Fitting a minibinder to an epimerase/dehydratase family protein

How does a small helical protein cover a surface made mostly of leucines, valines, prolines, methionines and aromatic rings, with polar groups scattered among them? Nonpolar side chains must fit closely enough to displace water, and any polar atom buried along the way needs a hydrogen-bond partner. The surface here belongs to an NAD-dependent epimerase/dehydratase family protein from Actinomycetota, and the binder has 76 residues in four helices. All structures and outcomes below are computed, with no binding measurements behind them.

The target sequence is MLRYGAFYGPGATDDQLVLVRKGQFPLVGDGTGYASWVHLDDAASATVLAVEQMARGVFNIVDDEPAPESEWLPWLAACAGAKPPMRVPKWLARLLAGDVVVTMMTEGRGFSNAKAKRELGWEPRYPSWRQGFEEGLS

The starting binder is DEDAFLRLFIRFLEAFEEGDREEQSKLFSFFDALSPKEKEKLAKGIKKVKEEEESTGNRRFRRVKRMFIIAAIFQQ

Backbone model:
């Protein structure tokens, strides 16, 4: 069982980058919800390794650096040449988008890839979204 | 004033959709500073406006909600 993080890379990020460049990708509250990112090429290499080894158990296919929205979104905006993201208060975001959407954005937890690296021999080409957003979107 | 708060809320949606960061930032500070009672009053008014827009075919709430949904799914 492979548990993938949030995908980014060519073709996977295009619609979201449109919102980021328009200033329409919100930073909700203090941006404390965690996301775990993985570049598409790294997700593919982990998948090949798991299939070739007939791996059993649960593996988190995520980069080395789970991070809160307050860190990854401003960096994504900077890499896209956009102004910093616009903030929306959490209580107001709930009124606009509903509790489920806001929970998804604000209560995410980070995951460790230690098992995937140890047991699959997986080595991400993009160990962090910091490099991945800068170099891996095109 | 409830009507004034609702007008500022509509302006907030417009600023958000237009990408008007300066106006959005001012309105963020205003809404973030509201007391619990003021938040409750505004929330009731927003629900009424949302219902009116859905019944009249106005898509502003749907467009803004869609932006949040896209953002939420992306980071999953």
């Amino acid at each position: 069982m492979l548990r993938y993080g949030a995908f980014y890379g060519p073709g996977a990020t295009d619609d979201q980058l449109v919102l980021v460049r328009k200033g329409q990708f919100p930073l909700v509250g203090d941006g404390t919800g965690y996301a775990s990112w993985v570049h598409l090429d790294d997700a593919a290499s982990a998948t090949v390794l798991a299939v070739e080894q007939m791996a059993r158990g649960v593996f988190n296919i995520v980069d080395d650096e789970p991070a809160p929205e307050s860190e990854w979104l401003p960096w994504l905006a900077a890499c896209a040449g956009a102004k910093p993201p616009m903030r929306v208060p959490k209580w107001l975001a709930r009124l606009l988008a509903g509790d489920v959407v806001v929970t998804m954005m604000t209560e995410g937890r980070g995951f460790s890839n230690a098992k995937a690296k140890r047991e699959l021999g997986w080595e991400p080409r993009y160990p962090s979204w910091r490099q991945g957003f800068e170099e891996g979107l095109s | 004033d409830e009507d004034a708060f609702l007008r500022l809320f509509i302006r907030f949606l417009e600023a958000f959709e237009e990408g008007d960061r300066e106006e959005q930032s001012k309105l963020f500070s205003f809404f973030d500073a509201l007391s619990p009672k003021e938040k409750e009053k505004l929330a009731k008014g927003i629900k009424k406006v949302k219902e009116e827009e859905e019944s009249t075919g106005n898509r502003r709430f749907r467009r803004v909600k869609r932006m949040f949904i896209i953002a939420a799914i992306f980071q999953q």

Each design edits the reference, meaning the best binder so far, and is compared with it. The starting binder is the first reference.

What does F31Y do in helix 2, where the binder's F31 rests against target W91 and L92 and hydrogen-bonds to W91 through its backbone? Predicted affinity falls sharply. Y31 still touches W91, but the L92 contact and the hydrogen bond are gone. The added hydroxyl may be hard to accommodate beside these nonpolar side chains.

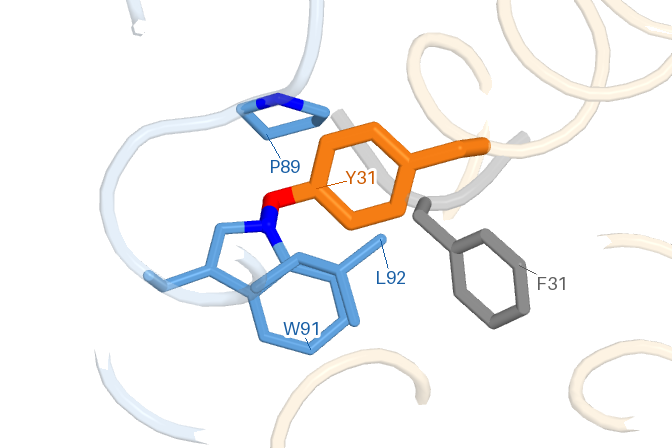
F31Y beside target P89, W91 and L92, with the old side chain gray, the new one orange and target residues blue. In every panel, a dashed line is a polar contact in that particular model; only those that persist from model to model count as bonds in the text.

In helix 4, the binder's F74 lies among target T13, Q16, F25, W37 and L76. How does F74M fare? The modelled interface deteriorates. Of those partners, M74 keeps only Q16. Methionine is hydrophobic too, but a thin, flexible chain probably cannot fill this pocket as a flat ring does.

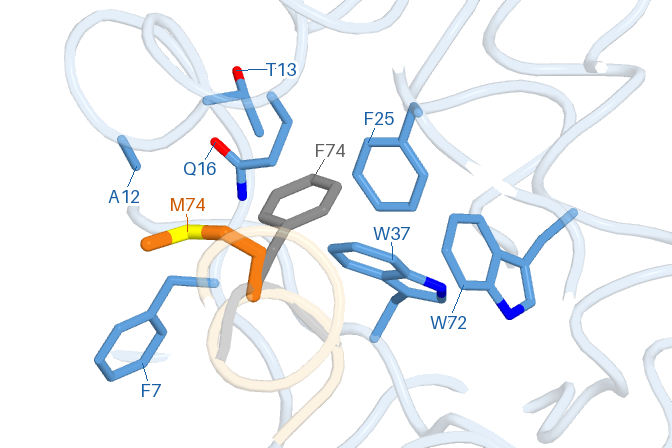
F74M with target T13, Q16, F25, W37 and W72.

What about F68M together with F74Y? Binder F74 occupies the pocket just described, while F68 meets target P26, V28, V88, A93, L96 and A97. Predicted affinity falls. M68 keeps all of those except V28, whereas Y74 touches only Q16. A new hydrogen bond from binder K50 to the target's L95 backbone does not make up the difference. The lost contacts point toward position 74, though either edit could contribute.

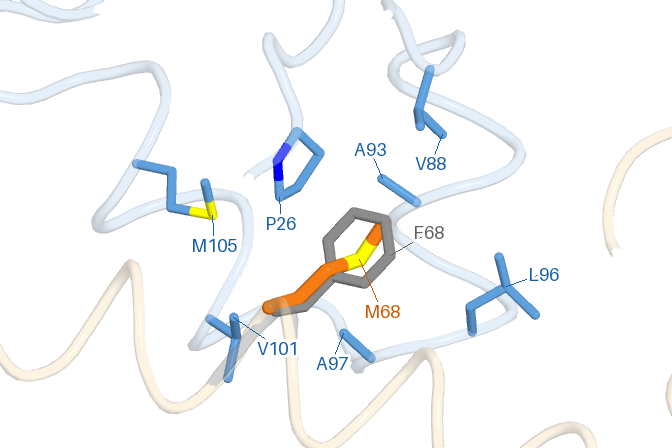
F68M with target P26, V88, A93, L96 and A97.

Binder F9, in helix 1, covers target L92 and L96. What follows from F9H combined with F74A, at the pocket lined by target F25 and W37? The modelled interface deteriorates severely, and the binder can no longer be placed with confidence. One edit makes a nonpolar contact more polar and the other removes a ring. Both could plausibly hurt, and their effects cannot be separated.

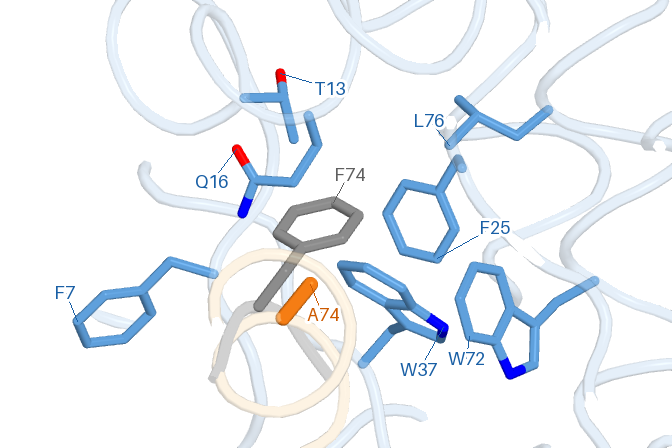
F74A with target T13, Q16, F25, W37 and L76.

How does F74I work out, putting a branched side chain where the binder's ring touches target T13, Q16, F25, W37 and L76? Predicted affinity drops. I74 retains Q16, F25 and W37 and adds W72, but loses T13 and L76, and contacts in helices 1 and 2 also slip. As with methionine, hydrophobicity seems insufficient without the shape of phenylalanine.

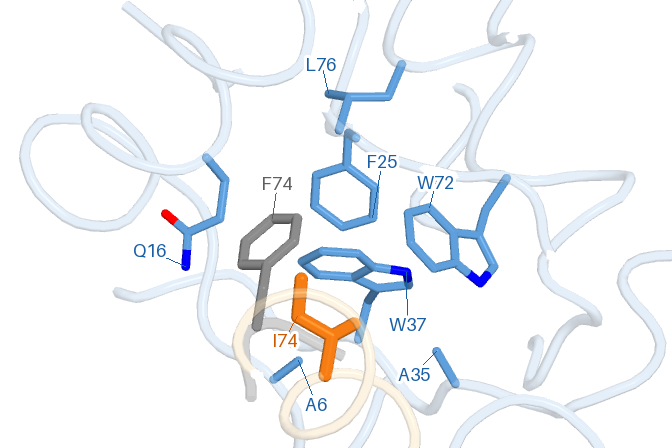
F74I with target Q16, F25, W37, W72 and L76.

Suppose F31Y, next to target W91 and L92, is paired with Q76N. The binder's terminal Q76 touches target M104 and hydrogen-bonds to its backbone. What results? Predicted affinity falls steeply. N76 preserves both interactions, and Y31 touches W91 and L92, though its backbone hydrogen bond is again missing. F31Y alone causes a large predicted loss, so it could account for this one, leaving Q76N hard to judge.

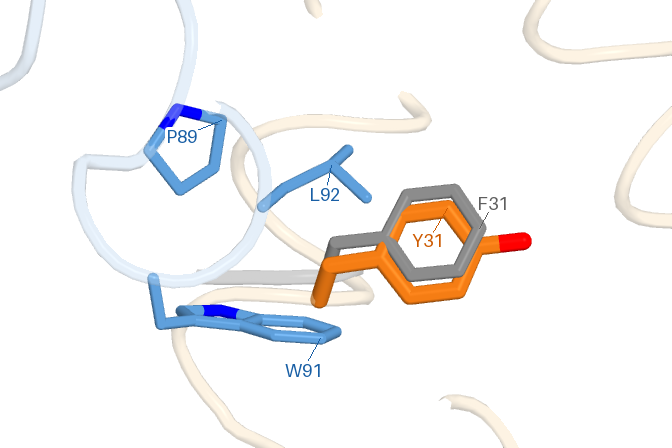
F31Y with target P89, W91 and L92.

Binder K39, in helix 3, lies against target W91. What does K39W make of that contact? The modelled interface deteriorates drastically, leaving no reliable placement of the binder. Lysine can lay its flexible chain along an indole ring, and a rigid tryptophan may be awkward in the same space. Without a dependable structure, that remains a guess.

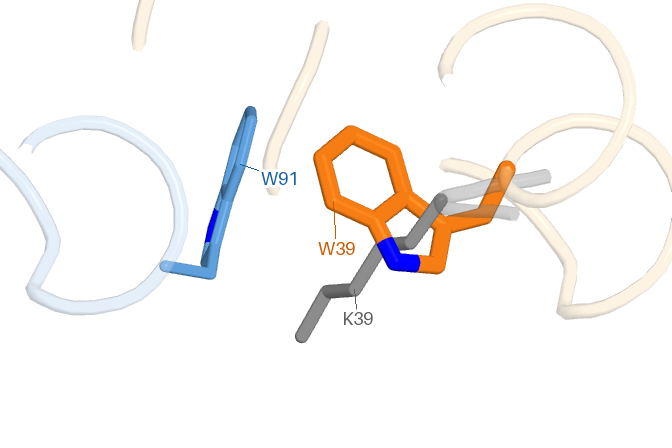
K39W beside target W91.

What is the effect of F12A, which removes a helix 1 ring that touches target V88 and L92? Predicted affinity is essentially unchanged, and the reference stays. A12 makes no lasting contact with the target, but binder F28 now reaches L92, and binder D32 touches P89 and hydrogen-bonds to W91. Neighbors appear able to compensate for this ring.

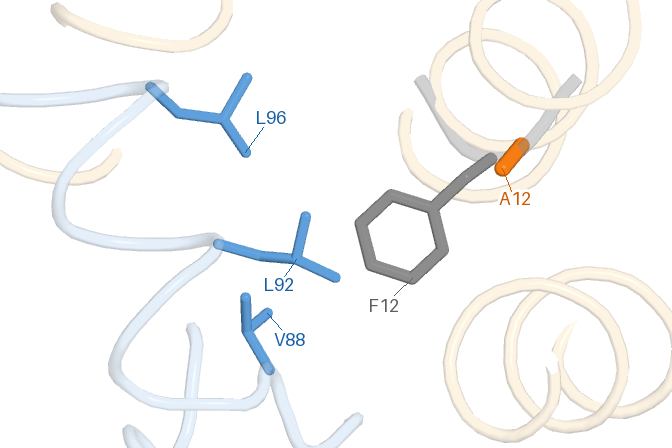
F12A with target V88, L92 and L96.

In helix 2, binder F28 spans target R87, V88 and P89. How does F28V compare? Predicted affinity rises, and this design becomes the reference. V28 touches only P89, while binder D32 gains a contact with P89 and a hydrogen bond to W91. Some contacts go, including the backbone hydrogen bond from binder F31. The smaller side chain may let helix 2 settle more comfortably against the target's loop.

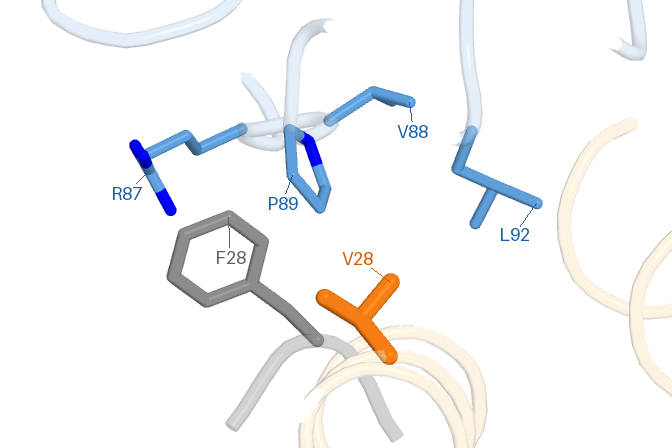
F28V with target R87, V88, P89 and L92.

With V28 carried forward, what do G19L and F74H do together? Binder G19, in a loop, only grazes target K22 and G23, while F74 sits in its pocket and now also reaches W72. The modelled interface deteriorates greatly. L19 merely brushes target Q24, and H74 contacts just A6 and W37. A smaller, polar ring probably suits the pocket poorly, although losing glycine could also strain the loop.

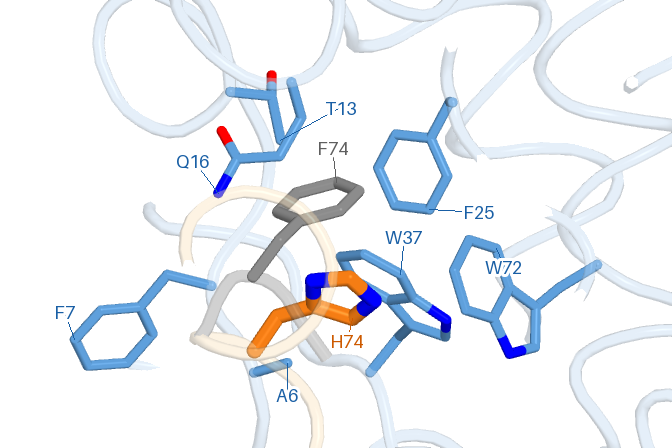
F74H with target A6, T13, Q16, F25, W37 and W72.

What happens with F68Y, which adds a hydroxyl to the binder ring lying among target P26, V28, V88, A93, L96 and A97? Predicted affinity falls a long way. Y68 keeps only A97, and nearby binder A71 loses P26 and M105. This nonpolar hollow likely offers the hydroxyl neither room nor a partner, so the helix shifts.

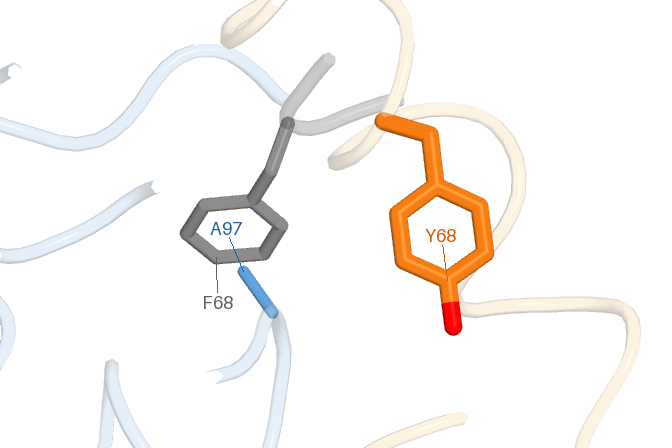
F68Y near target A97, with the old binder laid onto the new pose.

Binder D20 sits in a loop and has no persistent contact with the target. Does D20A matter? The modelled interface holds about level, and the edit is not kept. A20 is just as detached, which suggests that this charge contributes little to the interface.

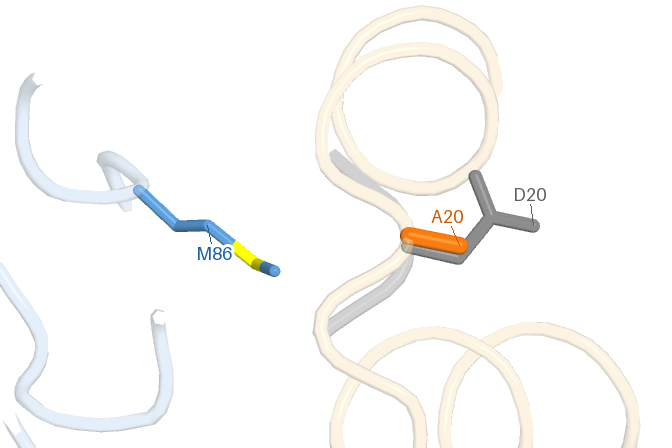
D20A near target M86.

How does F68L fare in the hollow where the binder's ring reaches from target P26, V28 and V88 to A93, L96 and A97? Predicted affinity declines. L68 keeps P26, A93, L96 and A97 but no longer reaches either valine. Leucine seems to offer suitable chemistry with too little reach, a milder mismatch than tyrosine's.

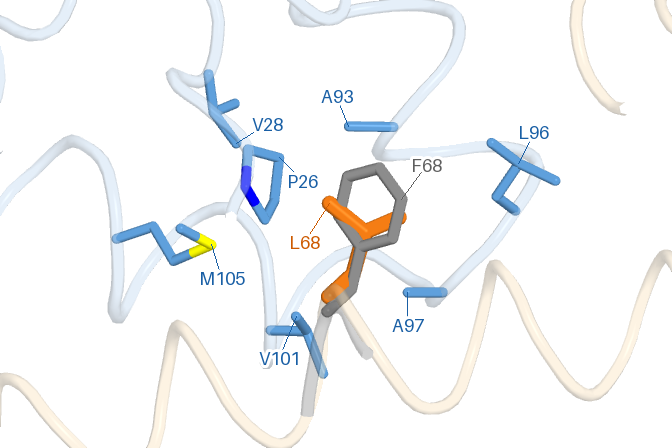
F68L with target P26, V28, A93, L96 and A97.

Further along helix 4, binder A71 touches target F25, P26 and M105, and binder Q75 touches W37, W72 and M105. What comes of A71L with Q75V? The modelled interface deteriorates substantially. L71 finds no new partners for its extra bulk, while V75 keeps W72 and gains A35 but loses W37 and M105. Crowding at 71 or shorter reach at 75 could each be responsible.

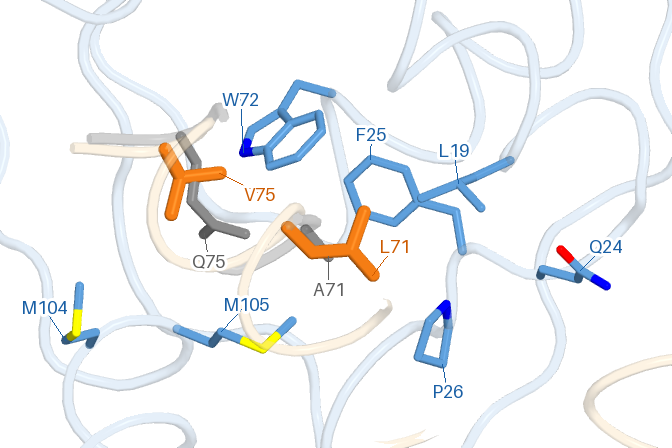
Q75V and A71L with target F25, P26, W72, M104 and M105.

In the reference, binder F16 in helix 1 contacts target Q24 and P26, and binder I73 only skims M104. What do F16W and I73D bring? Predicted affinity rises, making this the new reference. W16 keeps its predecessor's partners, extends to M86 and V88, and forms hydrogen bonds with target Q24, including one to its backbone. The binder's own Q24 also bonds to the target's G23 backbone, while D73 stays at the margin. Tryptophan's broad ring and NH donor offer a likely explanation, but neither edit is tested alone.

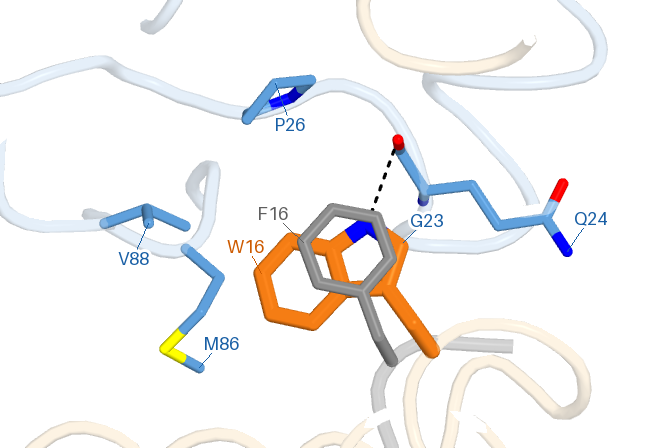
F16W with target G23, Q24, P26, M86 and V88.

The reference now carries W16, V28 and D73. Its R21, in helix 2, lies along target K83 and M86 and hydrogen-bonds to the P84 backbone. What does R21Q change? The modelled interface deteriorates. Q21 keeps K83 and the hydrogen bond but loses M86. Binder S25 also leaves M86, and binder Q24 loses its bond to target G23. Arginine's length probably helps hold helix 2 against the target here.

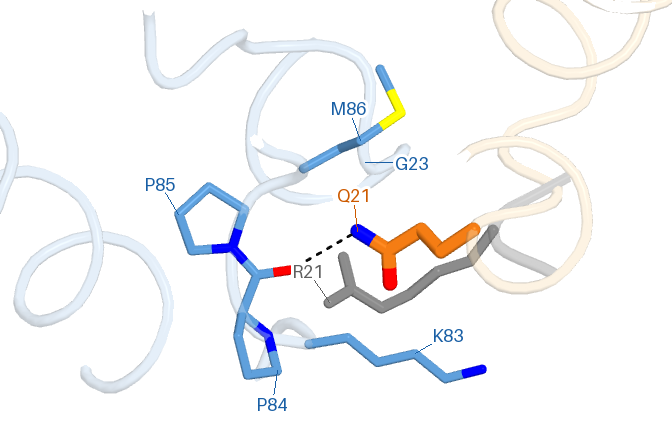
R21Q with target G23, K83, P84, P85 and M86.

What if K39W, against target W91, comes with Q76L, where the binder's glutamine touches target M104 and bonds to its backbone? Predicted affinity falls heavily. W39 does touch W91 this time, and L76 still meets M104, but the hydrogen bond disappears and binder A43 loses L95. K39W alone does great damage to an earlier modelled interface, so the cost of the missing bond is uncertain.

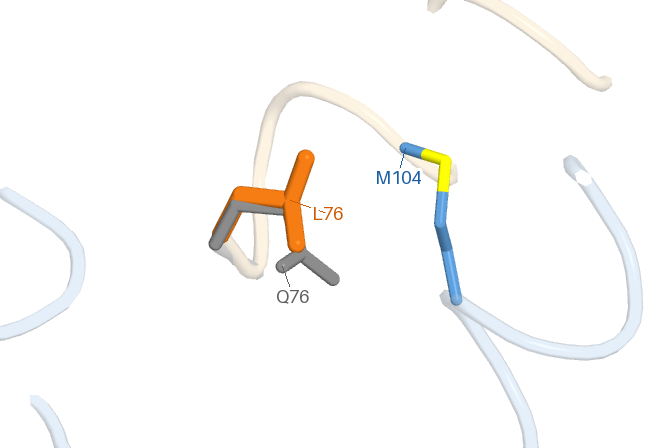
Q76L beside target M104.

In helix 3, binder K39 rests on target W91 and binder I46 on L95. How do K39S and I46Y do together? The modelled interface deteriorates. Both new residues keep those partners, and although binder A43 loses L95, binder F9 and L34 gain contacts. The contacts do not clearly explain the result or single out either edit.

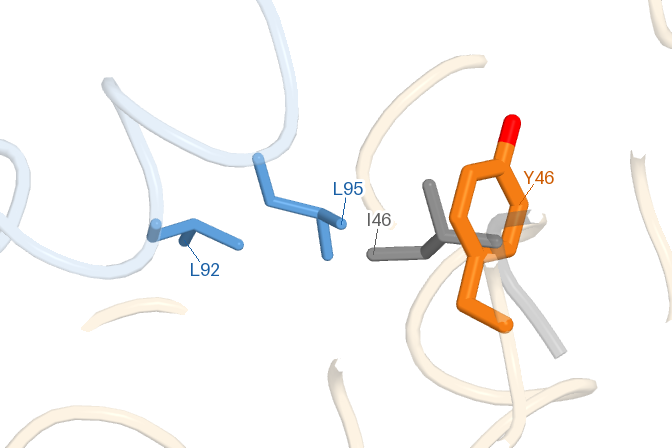
I46Y with target L92 and L95.

The best design overall carries F16W, F28V and I73D. Its predicted affinity is far above that of the starting binder, and its interface is modelled with confidence.

Its sequence is DEDAFLRLFIRFLEAWEEGDREEQSKLVSFFDALSPKEKEKLAKGIKKVKEEEESTGNRRFRRVKRMFIIAADFQQ

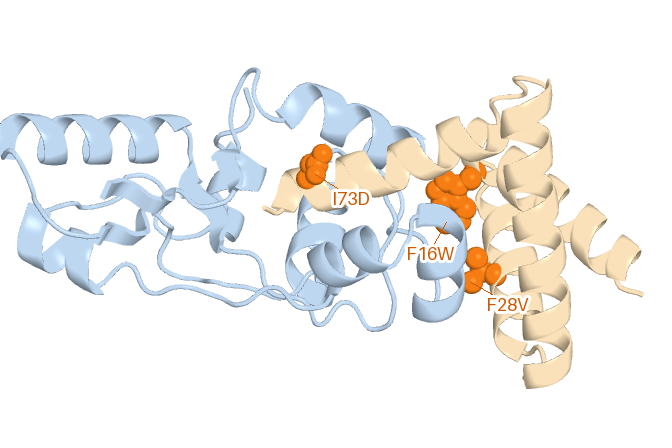
The whole final complex, with the target pale blue, the binder pale orange and side chains that differ from the start as orange spheres.

What, then, does this target want from a binder? The predictions favor phenylalanine at two positions in helix 4: F68 in the hollow between target P26 and L96, and F74 in the pocket lined by target F25, W37 and W72. Every design replacing either has lower predicted affinity, even with another hydrophobic or aromatic side chain. They also favor phenylalanine over tyrosine at binder position 31, beside target W91 and L92.

Along the target's loops, the predictions favor a small nonpolar valine at binder position 28 and a long, hydrogen-bonding arginine at 21. Tryptophan at 16 adds both packing and hydrogen bonds, though it is tested only alongside D73. Binder K39, I46, A71, Q75 and Q76 are sensible to keep, with the evidence for all but K39 coming only from paired edits, while positions 12 and 20 tolerate alanine. The changes to avoid, on these predictions, are hydroxyls on the rings at 31 and 68, smaller or more polar side chains at 68 and 74, and tryptophan at 39.